# Designing a minibinder against a histidine triad nucleotide-binding protein

The target was a histidine triad nucleotide-binding protein from Chloroflexota.

Target sequence: MFDPNCIFCKIAQGDIPAEKIYDDGTVFAIRDINPKAPTHVLVIPYEHVEALSDADPALVAAAARCFEVAPGIARDLGVAETGYRLIANQGLDSGQEVPHFHLHILAGRRLGSMG

Starting binder sequence: SLEERMRKLVKFLEGLLAERAKVERAARSGEGMSPAEAERKRRGIQYAMDWVNRFMAEVREAMRRQ

The two are predicted to dock like this:
């Protein structure tokens, strides 16, 4: 699925040329434009998937792939041993800004409280 | 080309501005959008605009150096 009005869809197809620090054709990773930590990376499926709550198996598989690759990305970024936080935001109370599933990797300092 | 990239970025930015205007109208009228939903959409639109503005600045700099 592709949404021409979605920033992550535009980055995925190269119309907005962000540096992809990971790319396996199913998911890619970029640094956040407005980082909240010294390491702030987004792991993003190529497919436009808005909500996990409507449990389409393809949407769940895309989310699972992001979790699967995140540890390797963290290792390549040098934060595997010091520690990182993985966050998936869904819905209004989470503060989700872009309605395209993405997994945050936050690291590089003592991170704040969970909630 | 740099000119083509700028055109695509400008077109996408215009779409974002139009979407922001729709969000503001819907929030003001109270039809189908709560204040919390409007704020989320505004932040998402601003996040996309931050990307576009970053790359437009890079393209403008590259065009200056040609």
């Amino acid at each position: 699925m592709f949404d021409p009005n979605c920033i992550f869809c535009k980055i995925a197809q190269g119309d907005i040329p962000a540096e992809k620090i990971y790319d396996d054709g199913t998911v890619f990773a970029i640094r956040d434009i407005n980082p909240k930590a010294p390491t702030h990376v987004l792991v993003i499926p190529y497919e436009h998937v808005e909500a996990l709550s409507d449990a389409d198996p393809a949407l769940v598989a895309a989310a699972a792939r992001c979790f699967e690759v995140a540890p390797g990305i963290a290792r390549d970024l040098g934060v595997a041993e010091t520690g990182y936080r993985l966050i998936a935001n869904q819905g209004l109370d989470s503060g989700q800004e872009v309605p395209h599933f993405h997994l945050h990797i936050l690291a590089g300092r003592r991170l704040g409280s969970m909630g | 080309s740099l000119e083509e990239r700028m055109r695509k970025l400008v077109k996408f930015l215009e779409g974002l501005l139009a979407e922001r205007a729709k969000v503001e109208r819907a929030a003001r009228s109270g039809e189908g959008m709560s204040p919390a939903e409007a704020e989320r959409k505004r932040r998402g639109i601003q996040y996309a605009m931050d990307w576009v503005n970053r790359f437009m600045a890079e393209v403008r700099e590259a065009m200056r150096r040609q």

All structures and binding outcomes here are computed predictions, and none was measured.

## Contacts along the two helices

The first mutant, E37Y/A48E, was predicted to weaken binding and was set aside. Both changes lay in the binder's second helix. Position 37 only grazed target L92 with either side chain, while position 48 stayed against target I7. Nearby, binder R43, Y47 and W51 lost their packing with target E97, F8 and A18, respectively. A charged glutamate may suit the hydrophobic I7 poorly, though its effect was not isolated.

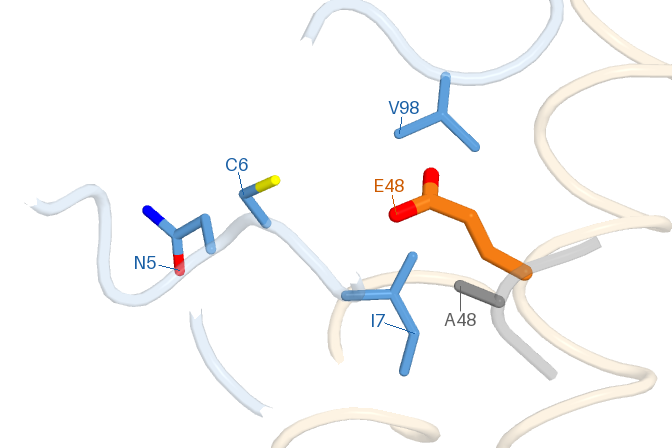
A48E beside target N5, C6, I7 and V98, with the old side chain in gray, the new one in orange and target residues in blue. These views use one predicted model apiece and draw its polar contacts as dashes; the text counts only contacts that most of the models share.

L9Y/R40P was modelled as a looser binder than the starting design. In the first helix, Y9 turned a glancing contact with target I16 into packing against I16 and P17, and hydrogen-bonded to the P17 backbone. In the second, P40 gave up the arginine's contacts with target L92 and Q96. The salt bridges from binder K8 to target D15 and from binder R43 to target E97 also disappeared. Proline tends to disrupt helices, which may have outweighed any benefit from the tyrosine.

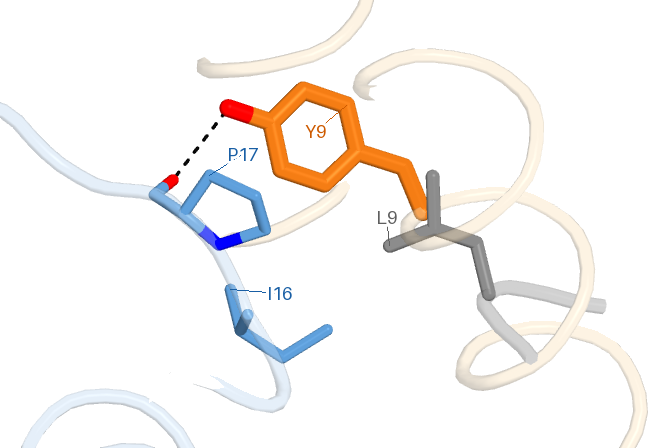
L9Y beside target I16 and P17.

## The second helix and the loop around target E97

Next came R40I/R43K, which left predicted binding about the same, so the starting design was retained. I40 kept the contact with target L92 but not Q96. K43 still lay against target E97, although without the arginine's salt bridge. That bridge therefore appeared dispensable in this pairing, where position 43 remained positively charged.

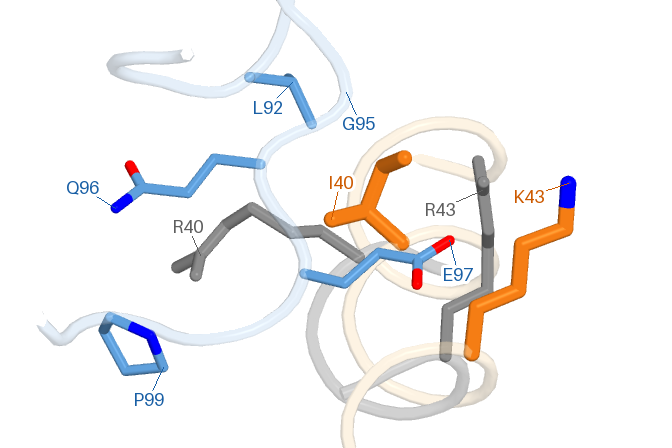
R40I/R43K facing target L92, G95, Q96, E97 and P99.

R43Y/Y47M, in the middle of the second helix, strongly disfavored binding in the prediction. Originally, binder Y47 had nestled among target F8, D32, I33 and V98 and hydrogen-bonded to D32, while R43 paired with target E97. The mutant could not be placed reliably on the target, so its contacts are unknown. Removing the ring and hydroxyl at 47 along with the charge at 43 plausibly cost too much.

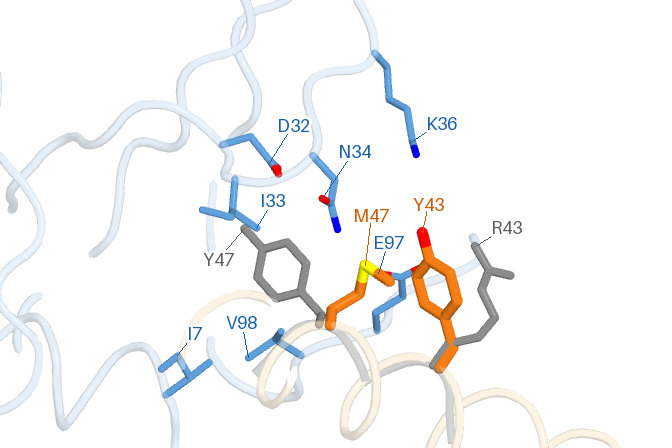
R43Y/Y47M laid onto the earlier design's pose, near target D32, I33, E97 and V98.

The R5L/R43Q mutant was computed to bind more weakly than the starting design. In the first helix, L5 settled against target P17, which the arginine had only brushed. Q43 stayed in contact with target E97, but a neutral amide cannot form a salt bridge. Taken with the lysine result, this suggested that positive charge at 43 was useful, although a cost from L5 could not be excluded.

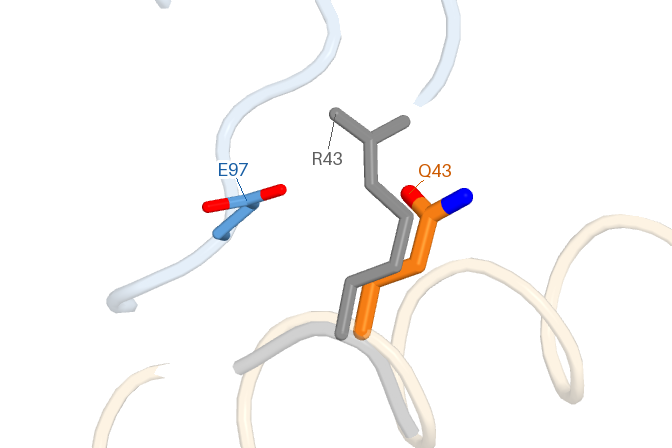
R43Q beside target E97.

G44N/Y47N weakened predicted binding. Binder G44 had scarcely met target E97, whereas N44 reached target P99. N47 exchanged the tyrosine's contacts for packing against target E97 and a hydrogen bond to its backbone. The binder shifted on the target, and its K8 lost the salt bridge to target D15. A small polar residue probably could not fill the largely hydrophobic site that the tyrosine had occupied.

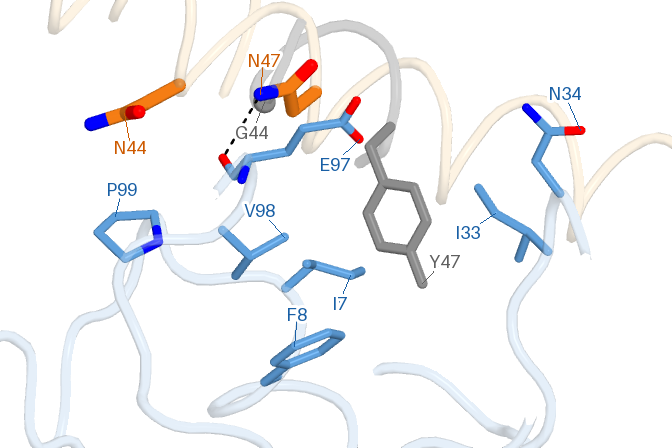
G44N/Y47N among target F8, I33, E97, V98 and P99.

## The aromatic contacts and their neighbors

With G44M/F55K, the model pointed to looser binding than for the best design so far, still the starting sequence. M44 touched target P99 and made a backbone-to-backbone hydrogen bond with target E97, but binder R43 lost its salt bridge. Farther along the second helix, F55 had covered target I16, P17 and A18, and K55 retained only P17. This nonpolar patch likely suited a phenyl ring better than a charged side chain.

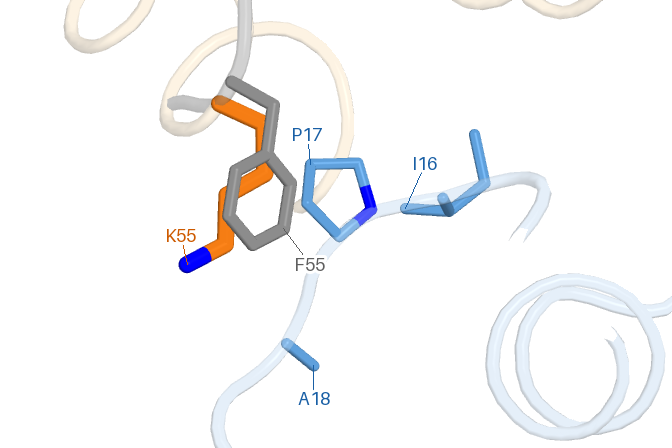
F55K beside target I16, P17 and A18.

When F12W/Y47R was examined, predicted binding was greatly diminished. In the first helix, F12 had rested against target N5, I7, K10 and I16, so this mutant altered an aromatic contact on each helix. No dependable bound arrangement emerged. The larger tryptophan may have fitted poorly, or arginine may have failed to replace Y47, but there were no reliable contacts to distinguish these explanations.

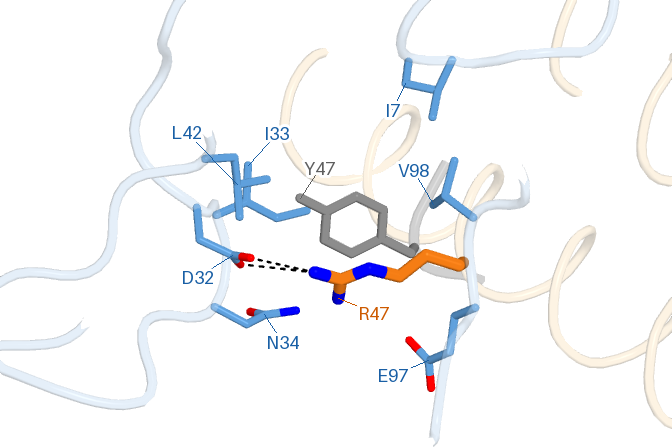
Y47R with target D32, I33, N34, E97 and V98.

A36R/A48S, both in the second helix, favored binding in the prediction and became the best design so far. Binder A36 had barely reached target L92, while the longer R36 formed a salt bridge with target D93. S48 stayed small and kept the alanine's contact with target I7. The added charge pair was the more visible explanation, though neither change was tested alone. Both were carried forward.

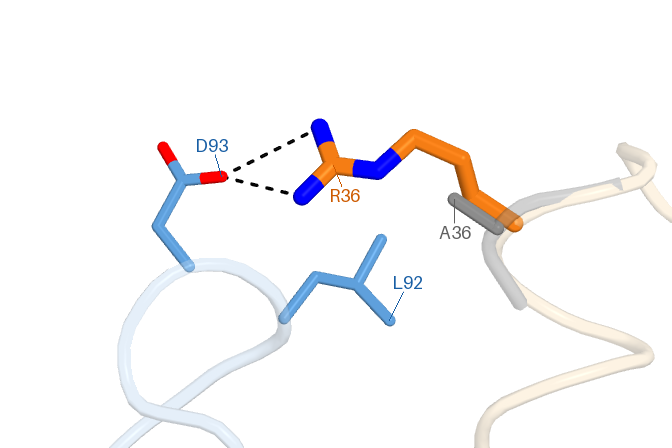
A36R beside target L92 and D93.

Overall, G44E/W51F was expected to bind more weakly than this new best design. Binder W51 had spread across target I7, I11, A18, I30 and I33, and the smaller F51 kept the isoleucines but lost A18. E44 reached target P99, while binder R43 lost both its packing and its salt bridge with target E97. Reduced hydrophobic coverage and crowding beside the E97 loop could each have contributed.

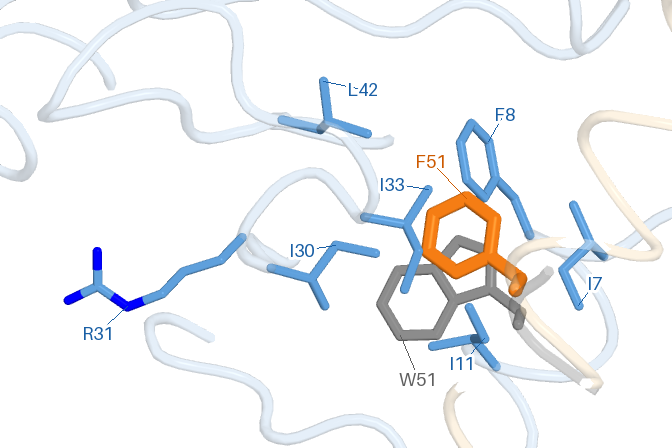
W51F among target I7, F8, I11, I30 and I33.

G44F/Y47R sharply weakened computed binding. F44 lay against target V98 and P99, where glycine had offered no side chain. R47 formed salt bridges with target D32 and E97, but gave up the tyrosine's contacts with target F8 and I33. Binder D50 lost its hydrogen bond to target N34, and binder W51 traded target I11 for F8, D32 and L42. The new salt bridges evidently did not compensate for the other effects of these changes.

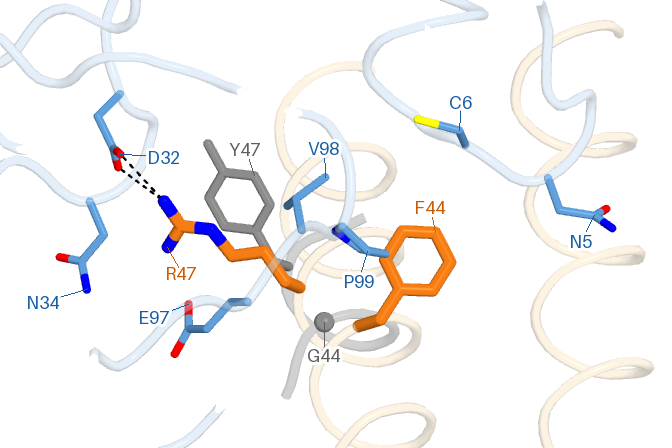
G44F/Y47R near target D32, N34, E97, V98 and P99.

## Charged positions around the hydrophobic center

K8I/R43V was predicted to be a far looser binder than the best design so far. Binder I8 still touched target D15, and V43 still touched target E97, but neither could preserve the original salt bridge. Placing hydrocarbon beside these acidic residues probably left their charges poorly compensated. Valine's low preference for helices may have added to the cost.

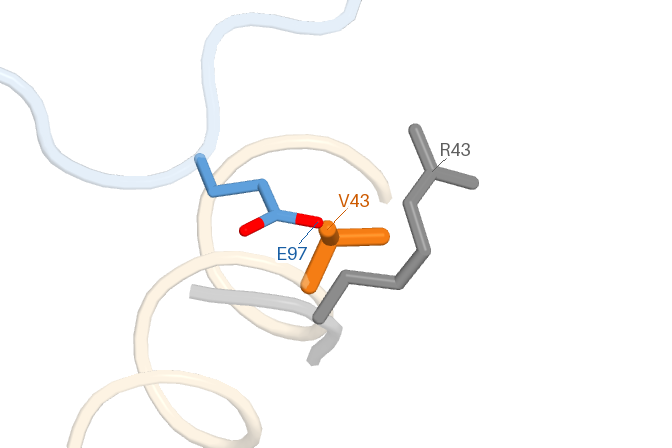
R43V beside target E97.

The next mutant was R36E/F55L, and modelled binding was diminished. E36 lost the salt bridge to target D93 and only skimmed target L92. L55 made just faint contact with target I16 and P17, where phenylalanine had sat closely. Binder R43 also lost its hold on target E97. An acid near D93 and a smaller hydrophobic group at 55 were both plausible liabilities.

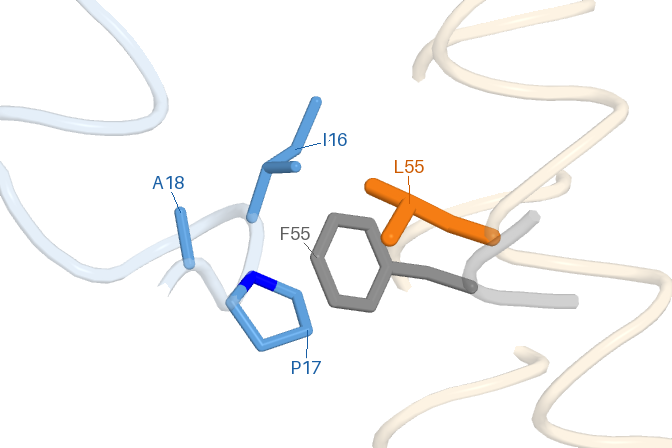
F55L beside target I16, P17 and A18.

R40I/Y47R, on the binding face of the second helix, was computed to disfavor binding. I40 again kept target L92 and lost Q96. R47 again bridged to target D32 and E97, while binder R43 lost its salt bridge, D50 its hydrogen bond to target N34, and W51 its contact with target I11. Because R40I had been tolerated in an earlier pairing, Y47R was the likelier cause, perhaps by displacing its neighbors from their partners.

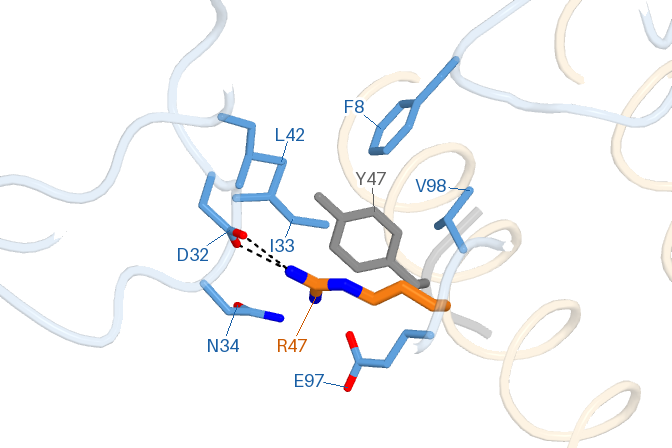
Y47R among target F8, D32, I33, E97 and V98.

## The target's N-terminal region and the second helix

All told, F12Y/R36F was predicted to bind more strongly, and both changes were carried into the best design so far. Y12 hydrogen-bonded to the backbone of target N5 and I7, which phenylalanine's side chain cannot do. It remained against target N5 and K10, while giving up packing with C6, I7 and I16. F36 exchanged the salt bridge to target D93 for hydrophobic contact with target L92. Binder R40 also gained contact with target G95 and a salt bridge to E97. Either change, or both, could have supplied the improvement.

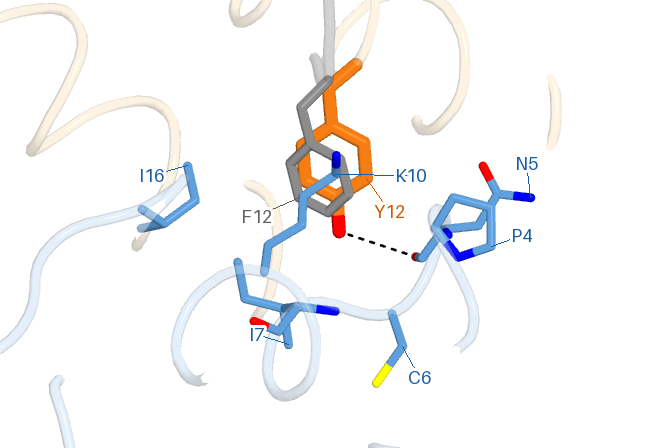
F12Y beside target N5, C6, I7, K10 and I16.

K8R/G44E greatly weakened predicted binding relative to that design. Binder K8 by then had no stable target contact, and R8 only brushed target D15. E44 again met target P99, while binder R40 lost its new contacts with target G95 and E97, and binder E37 came away from target L92. Glutamate may have been repelled by E97, but mutants with neutral replacements at 44 had also fared worse, suggesting that added bulk was itself a problem.

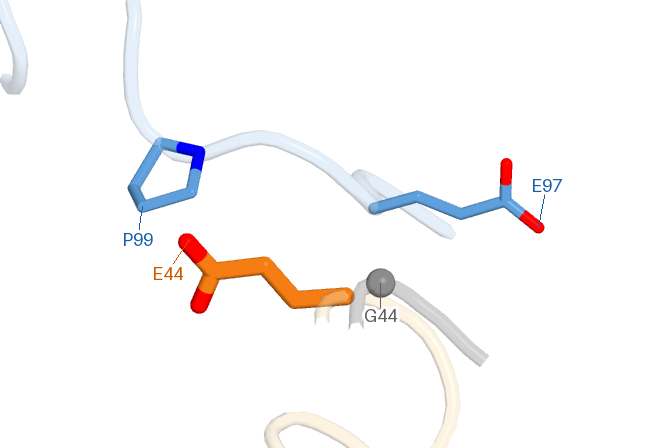
G44E beside target E97 and P99.

Y12F/W51F was modelled as much looser than the best design so far. Restoring F12 recovered its earlier packing but removed the hydrogen bonds to the backbone of target N5 and I7. F51 kept target I7, I11, I30 and I33 while losing I16 and A18. Binder K8 regained its salt bridge to target D15, without rescuing the mutant. The result was consistent with roles for both the tyrosine hydroxyl and the broad tryptophan ring, though it did not separate them.

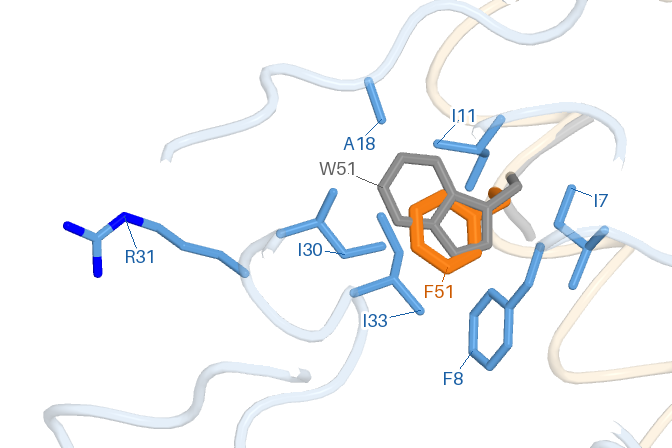
W51F among target I7, I11, A18, I30 and I33.

## The interface as a whole

The best design overall carried F12Y/A36F/A48S relative to the start, with position 36 having passed through arginine. It was predicted to bind far better than the starting design, and its interface was modelled with confidence.

Final binder sequence: SLEERMRKLVKYLEGLLAERAKVERAARSGEGMSPFEAERKRRGIQYSMDWVNRFMAEVREAMRRQ

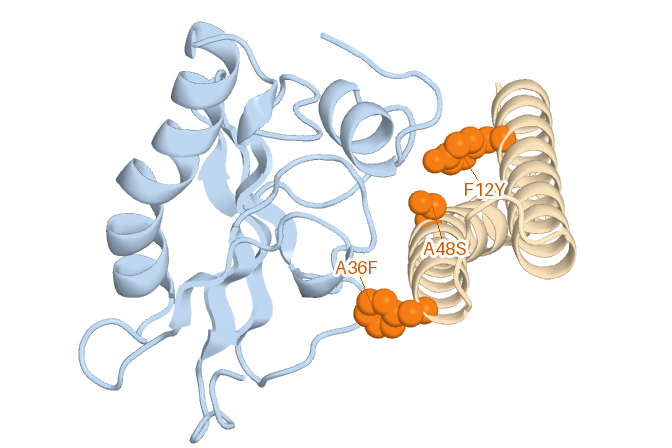
The final complex, with the target in pale blue, the binder in pale orange and side chains that differ from the start as orange spheres.

Since every mutant paired two changes, preferences at single positions remain inferences. The predictions favored an aromatic center on the binder's second helix. Y47 lay among target F8, I33 and V98 and hydrogen-bonded to D32, W51 covered the isoleucine-rich patch, and F55 rested on target I16 and P17. Binder D50 and R54 flanked target I33, with D50 also hydrogen-bonding to N34, but neither was varied.

Around this center, the predictions favored tyrosine at binder position 12, where it could reach the target backbone, and a small residue such as serine or alanine at 48. At 36, both arginine toward target D93 and phenylalanine toward target L92 appeared in improved designs. Arginines at 40 and 43 complemented target E97, although isoleucine and lysine there were tolerated together.

The predictions argued against replacing Y47, shrinking W51 or F55, adding bulk at G44, removing the positive charge at 43, placing proline at 40, or putting glutamate at 36 or 48. They favored a binder that kept its aromatic center intact and added hydrogen bonds and packing around it.